# Editing a minibinder against a DUF1456 family protein

The target is a DUF1456 family protein from Pasteurellaceae, and the sequence used here may be one domain of it. The site is a largely helical surface of leucines and aromatic rings, flanked by loops near both ends of the chain. The binder is a helical minibinder of 94 residues. All structures and outcomes here are computed, so every effect on binding is a prediction.

Target sequence: MIKLLDFMDNNDTFQHLLYLTGFVKDNERLIKLLEEKGFSVTKANIKSWRRKSGKPNSRPVPSRILYALFELLFAQKNQNPDFFEYPKETKNSEQ

Starting binder: NEEEEEEEEEEEEELFIVLVALSALKALIRAFKDGIYSYDEFAEMFKWLIDKAKVSRKFRILLLENVYEIAKEEGMSESVLNLIASYLEEARSQ

Predicted starting complex, target first:
Amino acid sequence: MIKLLDFMDNNDTFQHLLYLTGFVKDNERLIKLLEEKGFSVTKANIKSWRRKSGKPNSRPVPSRILYALFELLFAQKNQNPDFFEYPKETKNSEQ
Amino acid sequence: NEEEEEEEEEEEEELFIVLVALSALKALIRAFKDGIYSYDEFAEMFKWLIDKAKVSRKFRILLLENVYEIAKEEGMSESVLNLIASYLEEARSQ
């Protein structure tokens, strides 16, 4: 069996949850919602958590932030179960 | 050969879907382990995340095998392991 988690860390999970929630395109809305949950989060934080582990200025995303982001996903699902589809693009949108 | 390139591209897209789904399911499992969700909430979100992963049988099995391994490593209950196993058996029977 291929163990896929050997190839992913918590920062990868953060990036994936950003895609699922749509907050990848609206960091300001994410920051506001996280502040409502009691988290002080900046755009620089989000940028650092999106960087791969080992890259300059990468910082590990706190587990409590991952849980908060998942709670936002669950809330989006409860409001509209059809709001998202899994993304199909595999990588470098930086082009 | 364009047909081979299209098949490889499609498999890469499905693998990406599997990785994203696995991230969400790992977060769900850990949130449930920490007592954030009831079993009914967990099962509801689990089903939703799995059903939304529109991938071939081969990739659905890959996803579910990895989810089962995560749940086992996290020490989840027999009821959680059996739930995941039921999805895995259903996928294998297709």
């Amino acid at each position: 069996m291929i163990k896929l988690l050997d190839f992913m860390d918590n920062n990868d999970t953060f990036q994936h949850l950003l895609y699922l929630t749509g907050f990848v395109k609206d960091n300001e809305r994410l920051i506001k919602l996280l502040e409502e949950k009691g988290f002080s989060v900046t755009k620089a934080n989000i940028k650092s958590w999106r960087r791969k582990s080992g890259k300059p200025n990468s910082r590990p995303v706190p587990s409590r932030i991952l849980y908060a982001l998942f709670e936002l996903l669950f809330a989006q699902k409860n409001q509209n179960p059809d709001f998202f589809e899994y993304p199909k693009e595999t990588k470098n949108s930086e082009q | 050969n364009e047909e081979e390139e299209e098949e490889e591209e499609e498999e890469e897209e499905e693998l990406f879907i599997v990785l994203v789904a696995l991230s969400a399911l790992k977060a769900l499992i850990r949130a449930f382990k920490d007592g954030i969700y009831s079993y009914d909430e967990f099962a509801e979100m689990f089903k939703w995340l799995i059903d939304k992963a529109k991938v071939s049988r081969k990739f659905r099995i890959l996803l579910l095998e990895n989810v089962y391994e995560i749940a086992k490593e996290e020490g989840m209950s027999e009821s959680v392991l059996n739930l995941i196993a039921s999805y895995l058996e259903e996928a294998r029977s297709q």

Each candidate edits the best design so far and is compared with it. Edited positions always belong to the binder.

## 1. Ala21 to Phe

Ala21, in helix 1, rests against the target's Tyr86. With Phe here, predicted binding is weaker, and Ala stays. The ring reaches target Leu20 and Phe84 but no longer packs on Tyr86, while the binder's Glu13 and Phe16 both lose target Lys88. The extra bulk probably displaces that target loop.

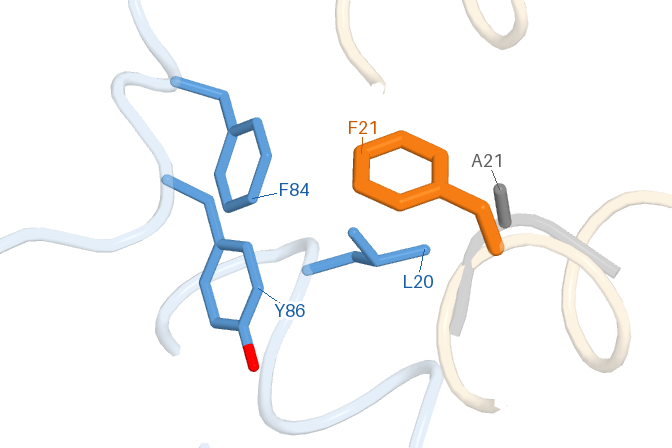
Ala21 to Phe beside target Leu20, Phe84 and Tyr86, with the old side chain gray, the new one orange and target residues blue. The close-ups each come from a single predicted structure, whose polar contacts are dashed; the text goes by what most predictions agree on, which may be fewer bonds.

## 2. Leu28 to Ile

Leu28, further along helix 1, packs against target Phe70. The swap weakens predicted binding and is dropped. Ile touches the same ring, so the contacts do not explain the result. Its branch next to the backbone may suit the helix less well.

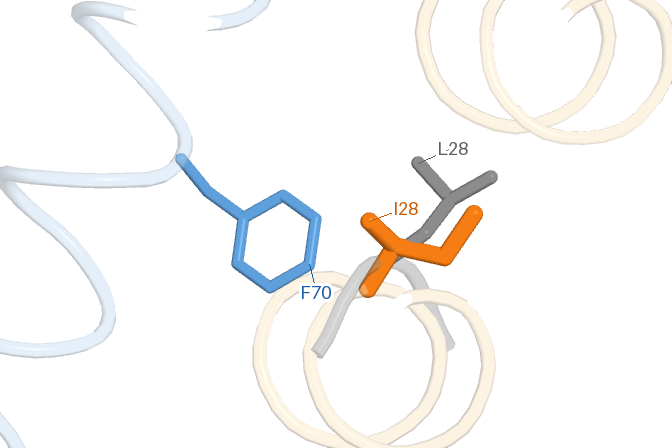
Leu28 to Ile beside target Phe70.

## 3. Leu22 to Thr and Ala24 to Gly

In helix 1, Leu22 lies against target Leu4, Leu5 and Met8, while Ala24 only grazes target Leu17, Leu20 and Phe70. Predicted binding is far weaker, and both edits are discarded. No reliable bound arrangement emerges. Thr offers less hydrophobic surface and Gly tends to loosen helices, so either could be responsible.

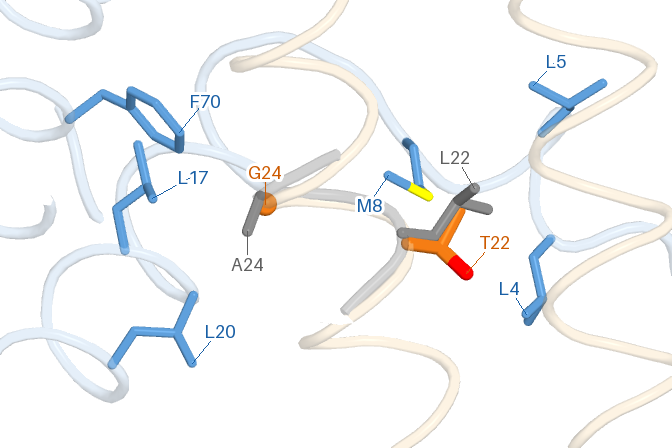
Leu22 to Thr and Ala24 to Gly, with target Leu4, Leu5, Met8, Leu17, Leu20 and Phe70.

## 4. Val20 to Tyr

Val20, in helix 1, touches target His16, Leu20, Tyr86 and Pro87. Tyr gives stronger predicted binding, and this candidate becomes the best design so far. The ring keeps those partners and adds target Tyr19, likely filling space that Val leaves open between the target's helix and loop. Nearby, binder Lys26 gains a hydrogen bond to target Thr13.

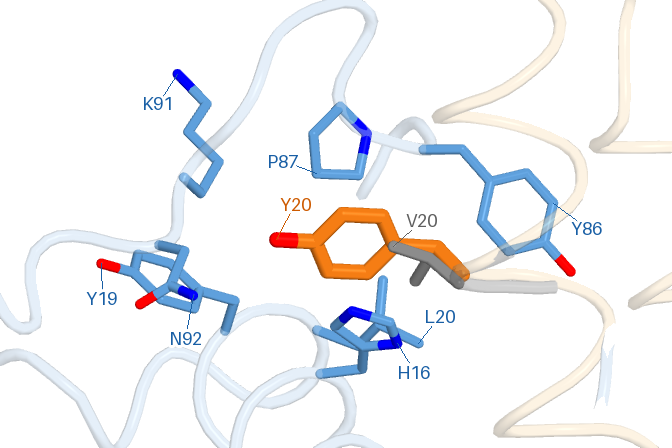
Val20 to Tyr among target His16, Tyr19, Leu20, Tyr86 and Pro87.

## 5. Leu62 to Glu

Leu62, in helix 3, covers target Leu4. Predicted binding comes out weaker, so Leu is retained. Glu touches target Met1 instead, and binder Leu19 loses target Met8. A carboxylate is probably a poor neighbor for this hydrophobic stretch.

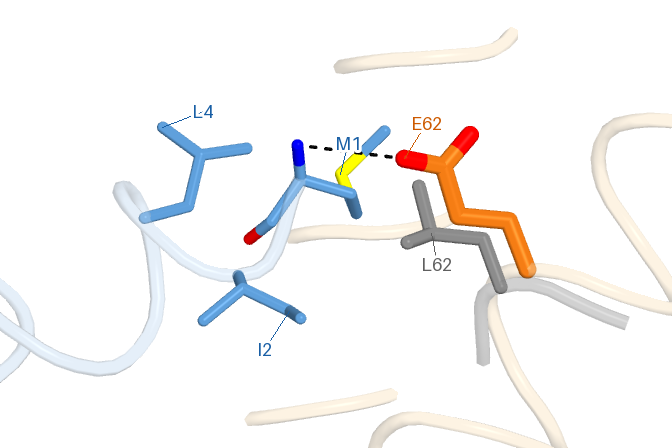
Leu62 to Glu near target Met1, Ile2 and Leu4.

## 6. Glu41 to Gly

Glu41, in helix 2, leans on target Phe74. This candidate has weaker predicted binding and is set aside. Gly hardly reaches the ring, and binder Lys26 loses its hydrogen bond to target Thr13. The carbon stem of Glu may supply useful packing, and Gly may also make the helix less stable.

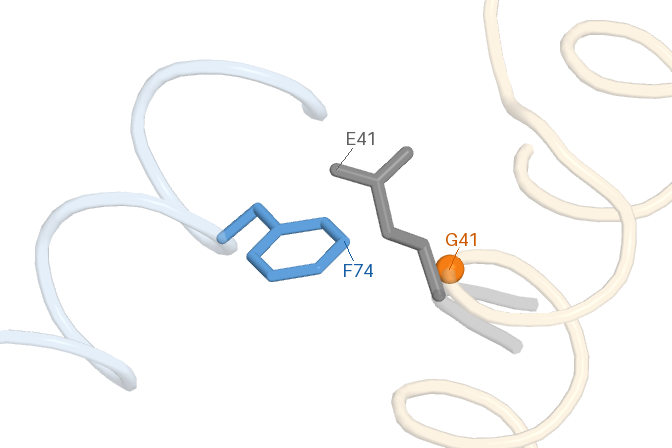
Glu41 to Gly beside target Phe74.

## 7. Tyr20 to Phe and Lys26 to Arg

In helix 1, Tyr20 sits among target His16, Tyr19, Leu20, Tyr86 and Pro87. Lys26 packs on target Leu5 and Thr13 and hydrogen-bonds to Asn10 and Thr13. Together the edits weaken predicted binding, and neither is kept.

Phe retains Tyr's packing partners. Arg still touches target Leu5 but trades the Lys hydrogen bonds for one to the backbone of target Met8. That rearrangement could be the cost, though the missing Tyr hydroxyl cannot be ruled out.

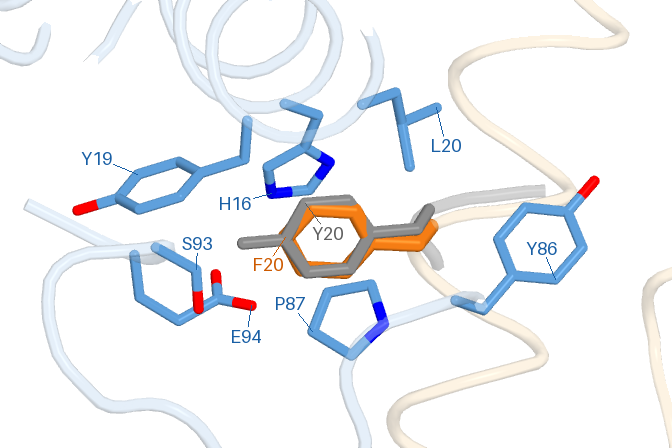
Tyr20 to Phe among target His16, Tyr19, Leu20, Tyr86 and Pro87.

## 8. Phe16 to Tyr

Phe16, in helix 1, lies along target Lys88 and Glu89. Predicted binding is about the same, and Phe remains. Tyr adds target Thr90, while binder Leu19 loses target Met8. This polar loop seems to accommodate a hydroxyl without rewarding it.

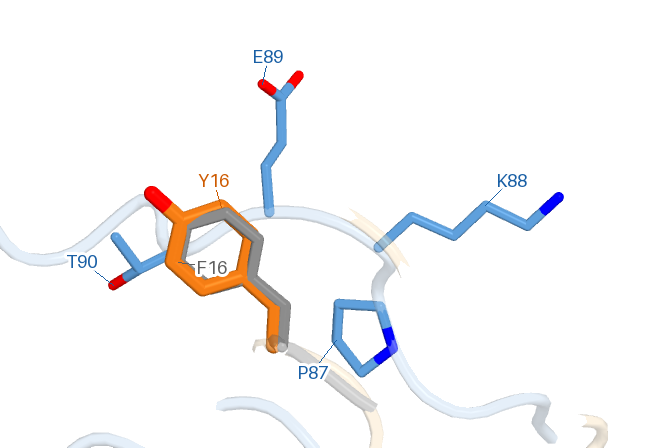
Phe16 to Tyr along target Pro87, Lys88, Glu89 and Thr90.

## 9. Ile70 to Leu

Ile70, in helix 3, meets target Leu5. Predicted binding is stronger with Leu, which joins Tyr20 in the best design so far. The partner is still target Leu5, and binder Lys52 even loses its salt bridge to target Asp82, so the contacts leave the gain unexplained. Leu's greater preference for helices is one possibility.

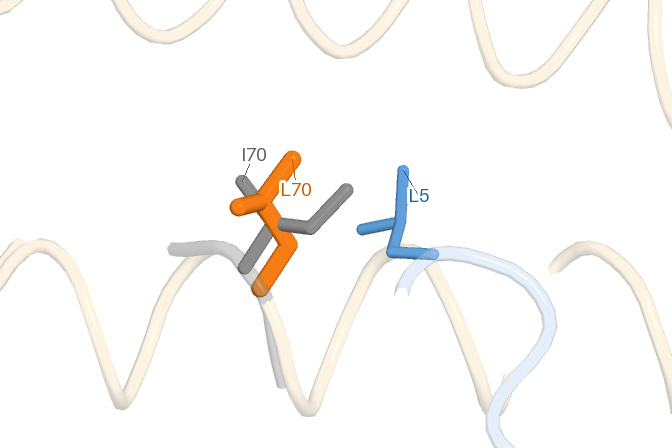
Ile70 to Leu beside target Leu5.

## 10. Lys52 to Arg

Lys52, in helix 2, packs on target Phe84 and Tyr86 and hydrogen-bonds to the Phe84 backbone. The edit leaves predicted binding essentially unchanged and is not adopted. Arg preserves these contacts and forms a salt bridge with target Asp82. Water competes for surface charges, which may explain why the pair adds little.

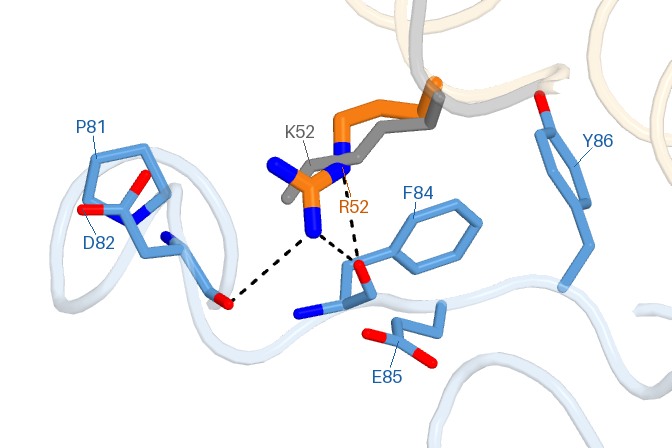
Lys52 to Arg near target Pro81, Asp82, Phe84 and Tyr86.

## 11. Ala27 to Glu and Leu49 to Arg

Ala27 in helix 1 and Leu49 in helix 2 both touch target Phe70, and the Leu49 backbone hydrogen-bonds to target Tyr86. The pair makes predicted binding far weaker and is rejected. The complex cannot be modeled with confidence. Burying charge against a hydrophobic surface is the likely problem, although the two edits cannot be judged separately.

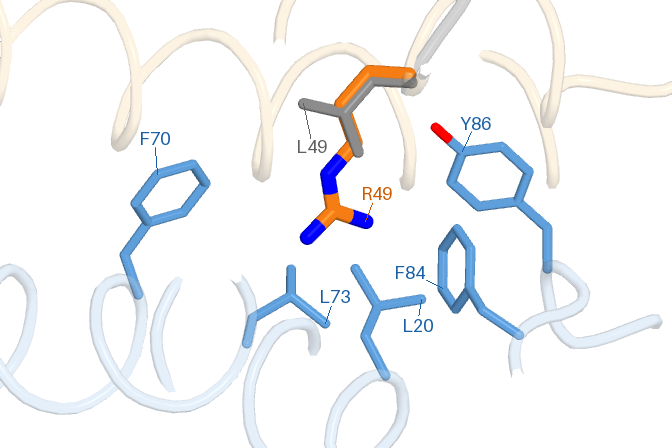
Leu49 to Arg, overlaid on the earlier design's pose, with target Leu20, Phe70, Leu73, Phe84 and Tyr86.

## 12. Arg30 to Glu and Leu62 to Gln

Arg30, in helix 1, lies against target Tyr67, and Leu62, in helix 3, against target Leu4. Little changes in predicted binding, so the best design so far stands. Glu30 makes only glancing contact with Tyr67, while Gln62 still covers Leu4. Compared with candidate 5, this suggests that position 62 accepts a neutral polar group more readily than a negative charge, though the accompanying edit clouds the comparison.

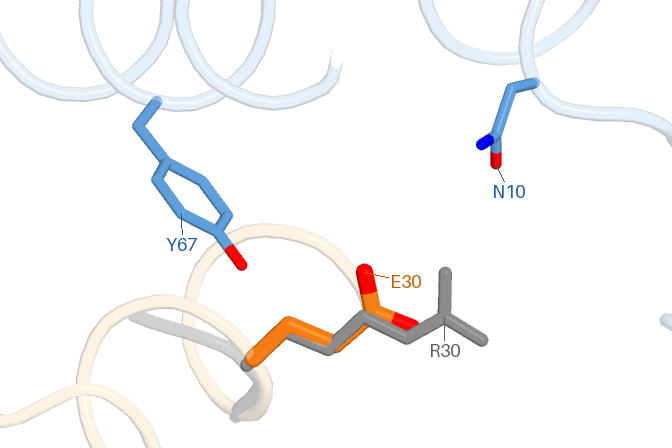
Arg30 to Glu near target Asn10 and Tyr67.

## 13. Trp48 to Phe

Trp48, in helix 2, packs on target Lys77 and Phe84 and hydrogen-bonds to the backbone of target Pro81. Predicted binding holds roughly level, and Trp stays. Phe gives up the hydrogen bond but keeps the packing and adds target Phe74, which binder Tyr37 and Glu41 lose. Aromatic packing may matter more here than the hydrogen bond.

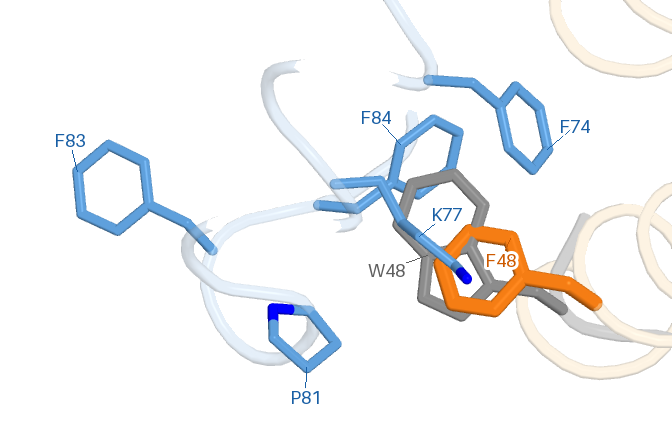
Trp48 to Phe among target Phe74, Lys77, Pro81 and Phe84.

## 14. Leu19 to His

Leu19, in helix 1, touches target Leu4 and Met8. His yields weaker predicted binding and is not carried forward. It keeps Met8 but loses Leu4, suggesting that a flat, polar ring fits this hydrophobic patch less well than Leu.

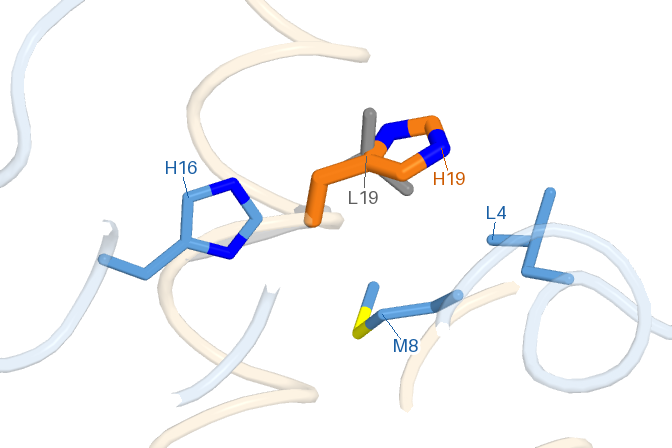
Leu19 to His near target Leu4, Met8 and His16.

## 15. Ala27 to Val and Glu73 to Arg

Ala27, in helix 1, touches target Phe70, and Glu73, in helix 3, forms a salt bridge with target Lys3. Predicted binding grows stronger, and both edits enter the best design so far.

Val keeps Phe70 and extends to target Leu66 and Tyr67, plausibly filling a small hydrophobic gap. Arg pairs with target Asp6, although it also sits near the like charge of Lys3. Elsewhere, binder Ser23 gains a hydrogen bond to target Thr13, and binder Leu15 reaches target Leu4. Neither edit is tested alone, so the gain belongs to the pair.

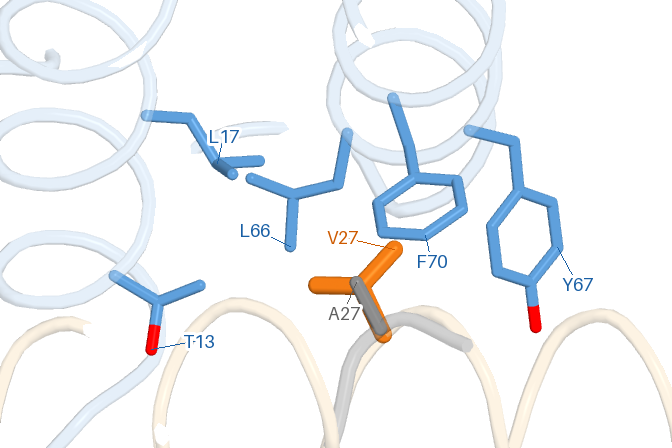
Ala27 to Val among target Thr13, Leu17, Leu66, Tyr67 and Phe70.

## 16. Leu49 to Trp

Leu49, in helix 2, packs on target Phe70 and hydrogen-bonds through its backbone to target Tyr86. The result is weaker predicted binding, so Leu remains. Trp keeps both contacts and also packs on target Leu20, Leu73, Phe74, Phe84 and Tyr86. However, helix 1 loses contacts with target Leu4, Thr13 and Lys88. The large ring may wedge the interface out of its better fit.

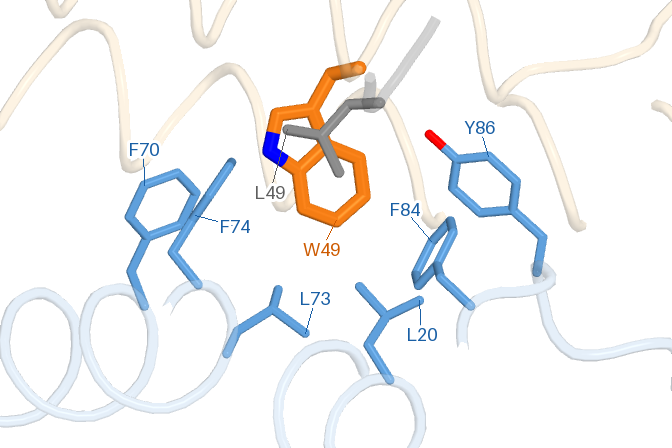
Leu49 to Trp among target Leu20, Phe70, Leu73, Phe74, Phe84 and Tyr86.

## 17. Glu13 to Ser

Glu13, in helix 1, rests against target Lys88. There is no appreciable change in predicted binding, and Glu is kept. Ser touches the same lysine, so neither length nor negative charge seems essential here.

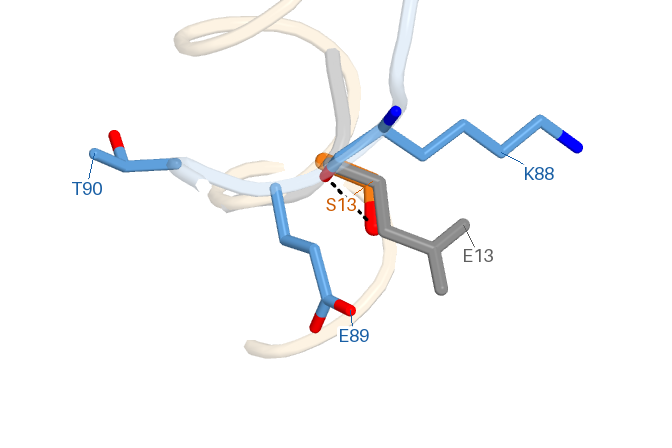
Glu13 to Ser near target Lys88, Glu89 and Thr90.

## The final design

The best design overall is candidate 15, carrying Val20 to Tyr, Ile70 to Leu, Ala27 to Val and Glu73 to Arg. Its predicted binding is far stronger than that of the starting design, and its interface is modeled with confidence.

Final binder: NEEEEEEEEEEEEELFIVLYALSALKVLIRAFKDGIYSYDEFAEMFKWLIDKAKVSRKFRILLLENVYELAKREGMSESVLNLIASYLEEARSQ

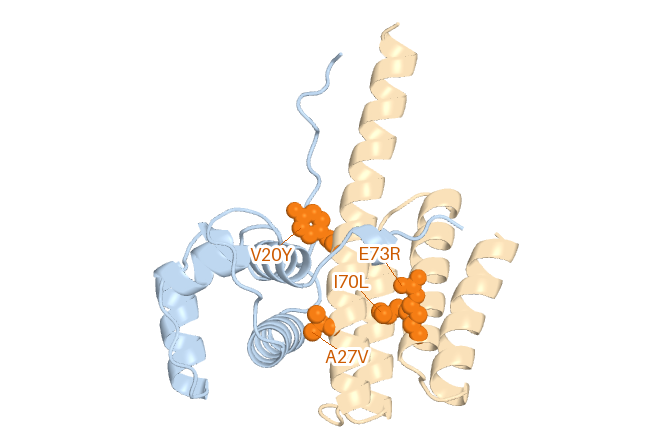
The final complex, with the target pale blue, the binder pale orange and side chains that differ from the start as orange spheres.

## What this target wants from a binder

The predictions favor closely fitted hydrophobic side chains in three regions. Target Leu4, Leu5 and Met8 are covered by binder leucines at 19, 22, 62 and 70. Target Phe70 is surrounded by binder Val27, Leu28, Tyr37, Met45 and Leu49. The space between target His16, Tyr19, Leu20 and the Tyr86 loop favors Tyr over Val at binder position 20, with a small Ala beside it at 21.

Polar contacts complete the modeled interface, notably binder Ser23 and Lys26 with target Thr13. The edges appear more forgiving, accepting Ser at binder position 13, Tyr at 16, Phe at 48 and Arg at 52.

The predictions argue against bulky rings at binder positions 21 and 49, Ile at 28, His at 19, Glu at 62 and Gly at 41. Paired edits also warn, less specifically, against placing charges on target Phe70 or trimming binder positions 22 and 24 together. Added contacts appear to help only when the rest of the interface keeps its fit.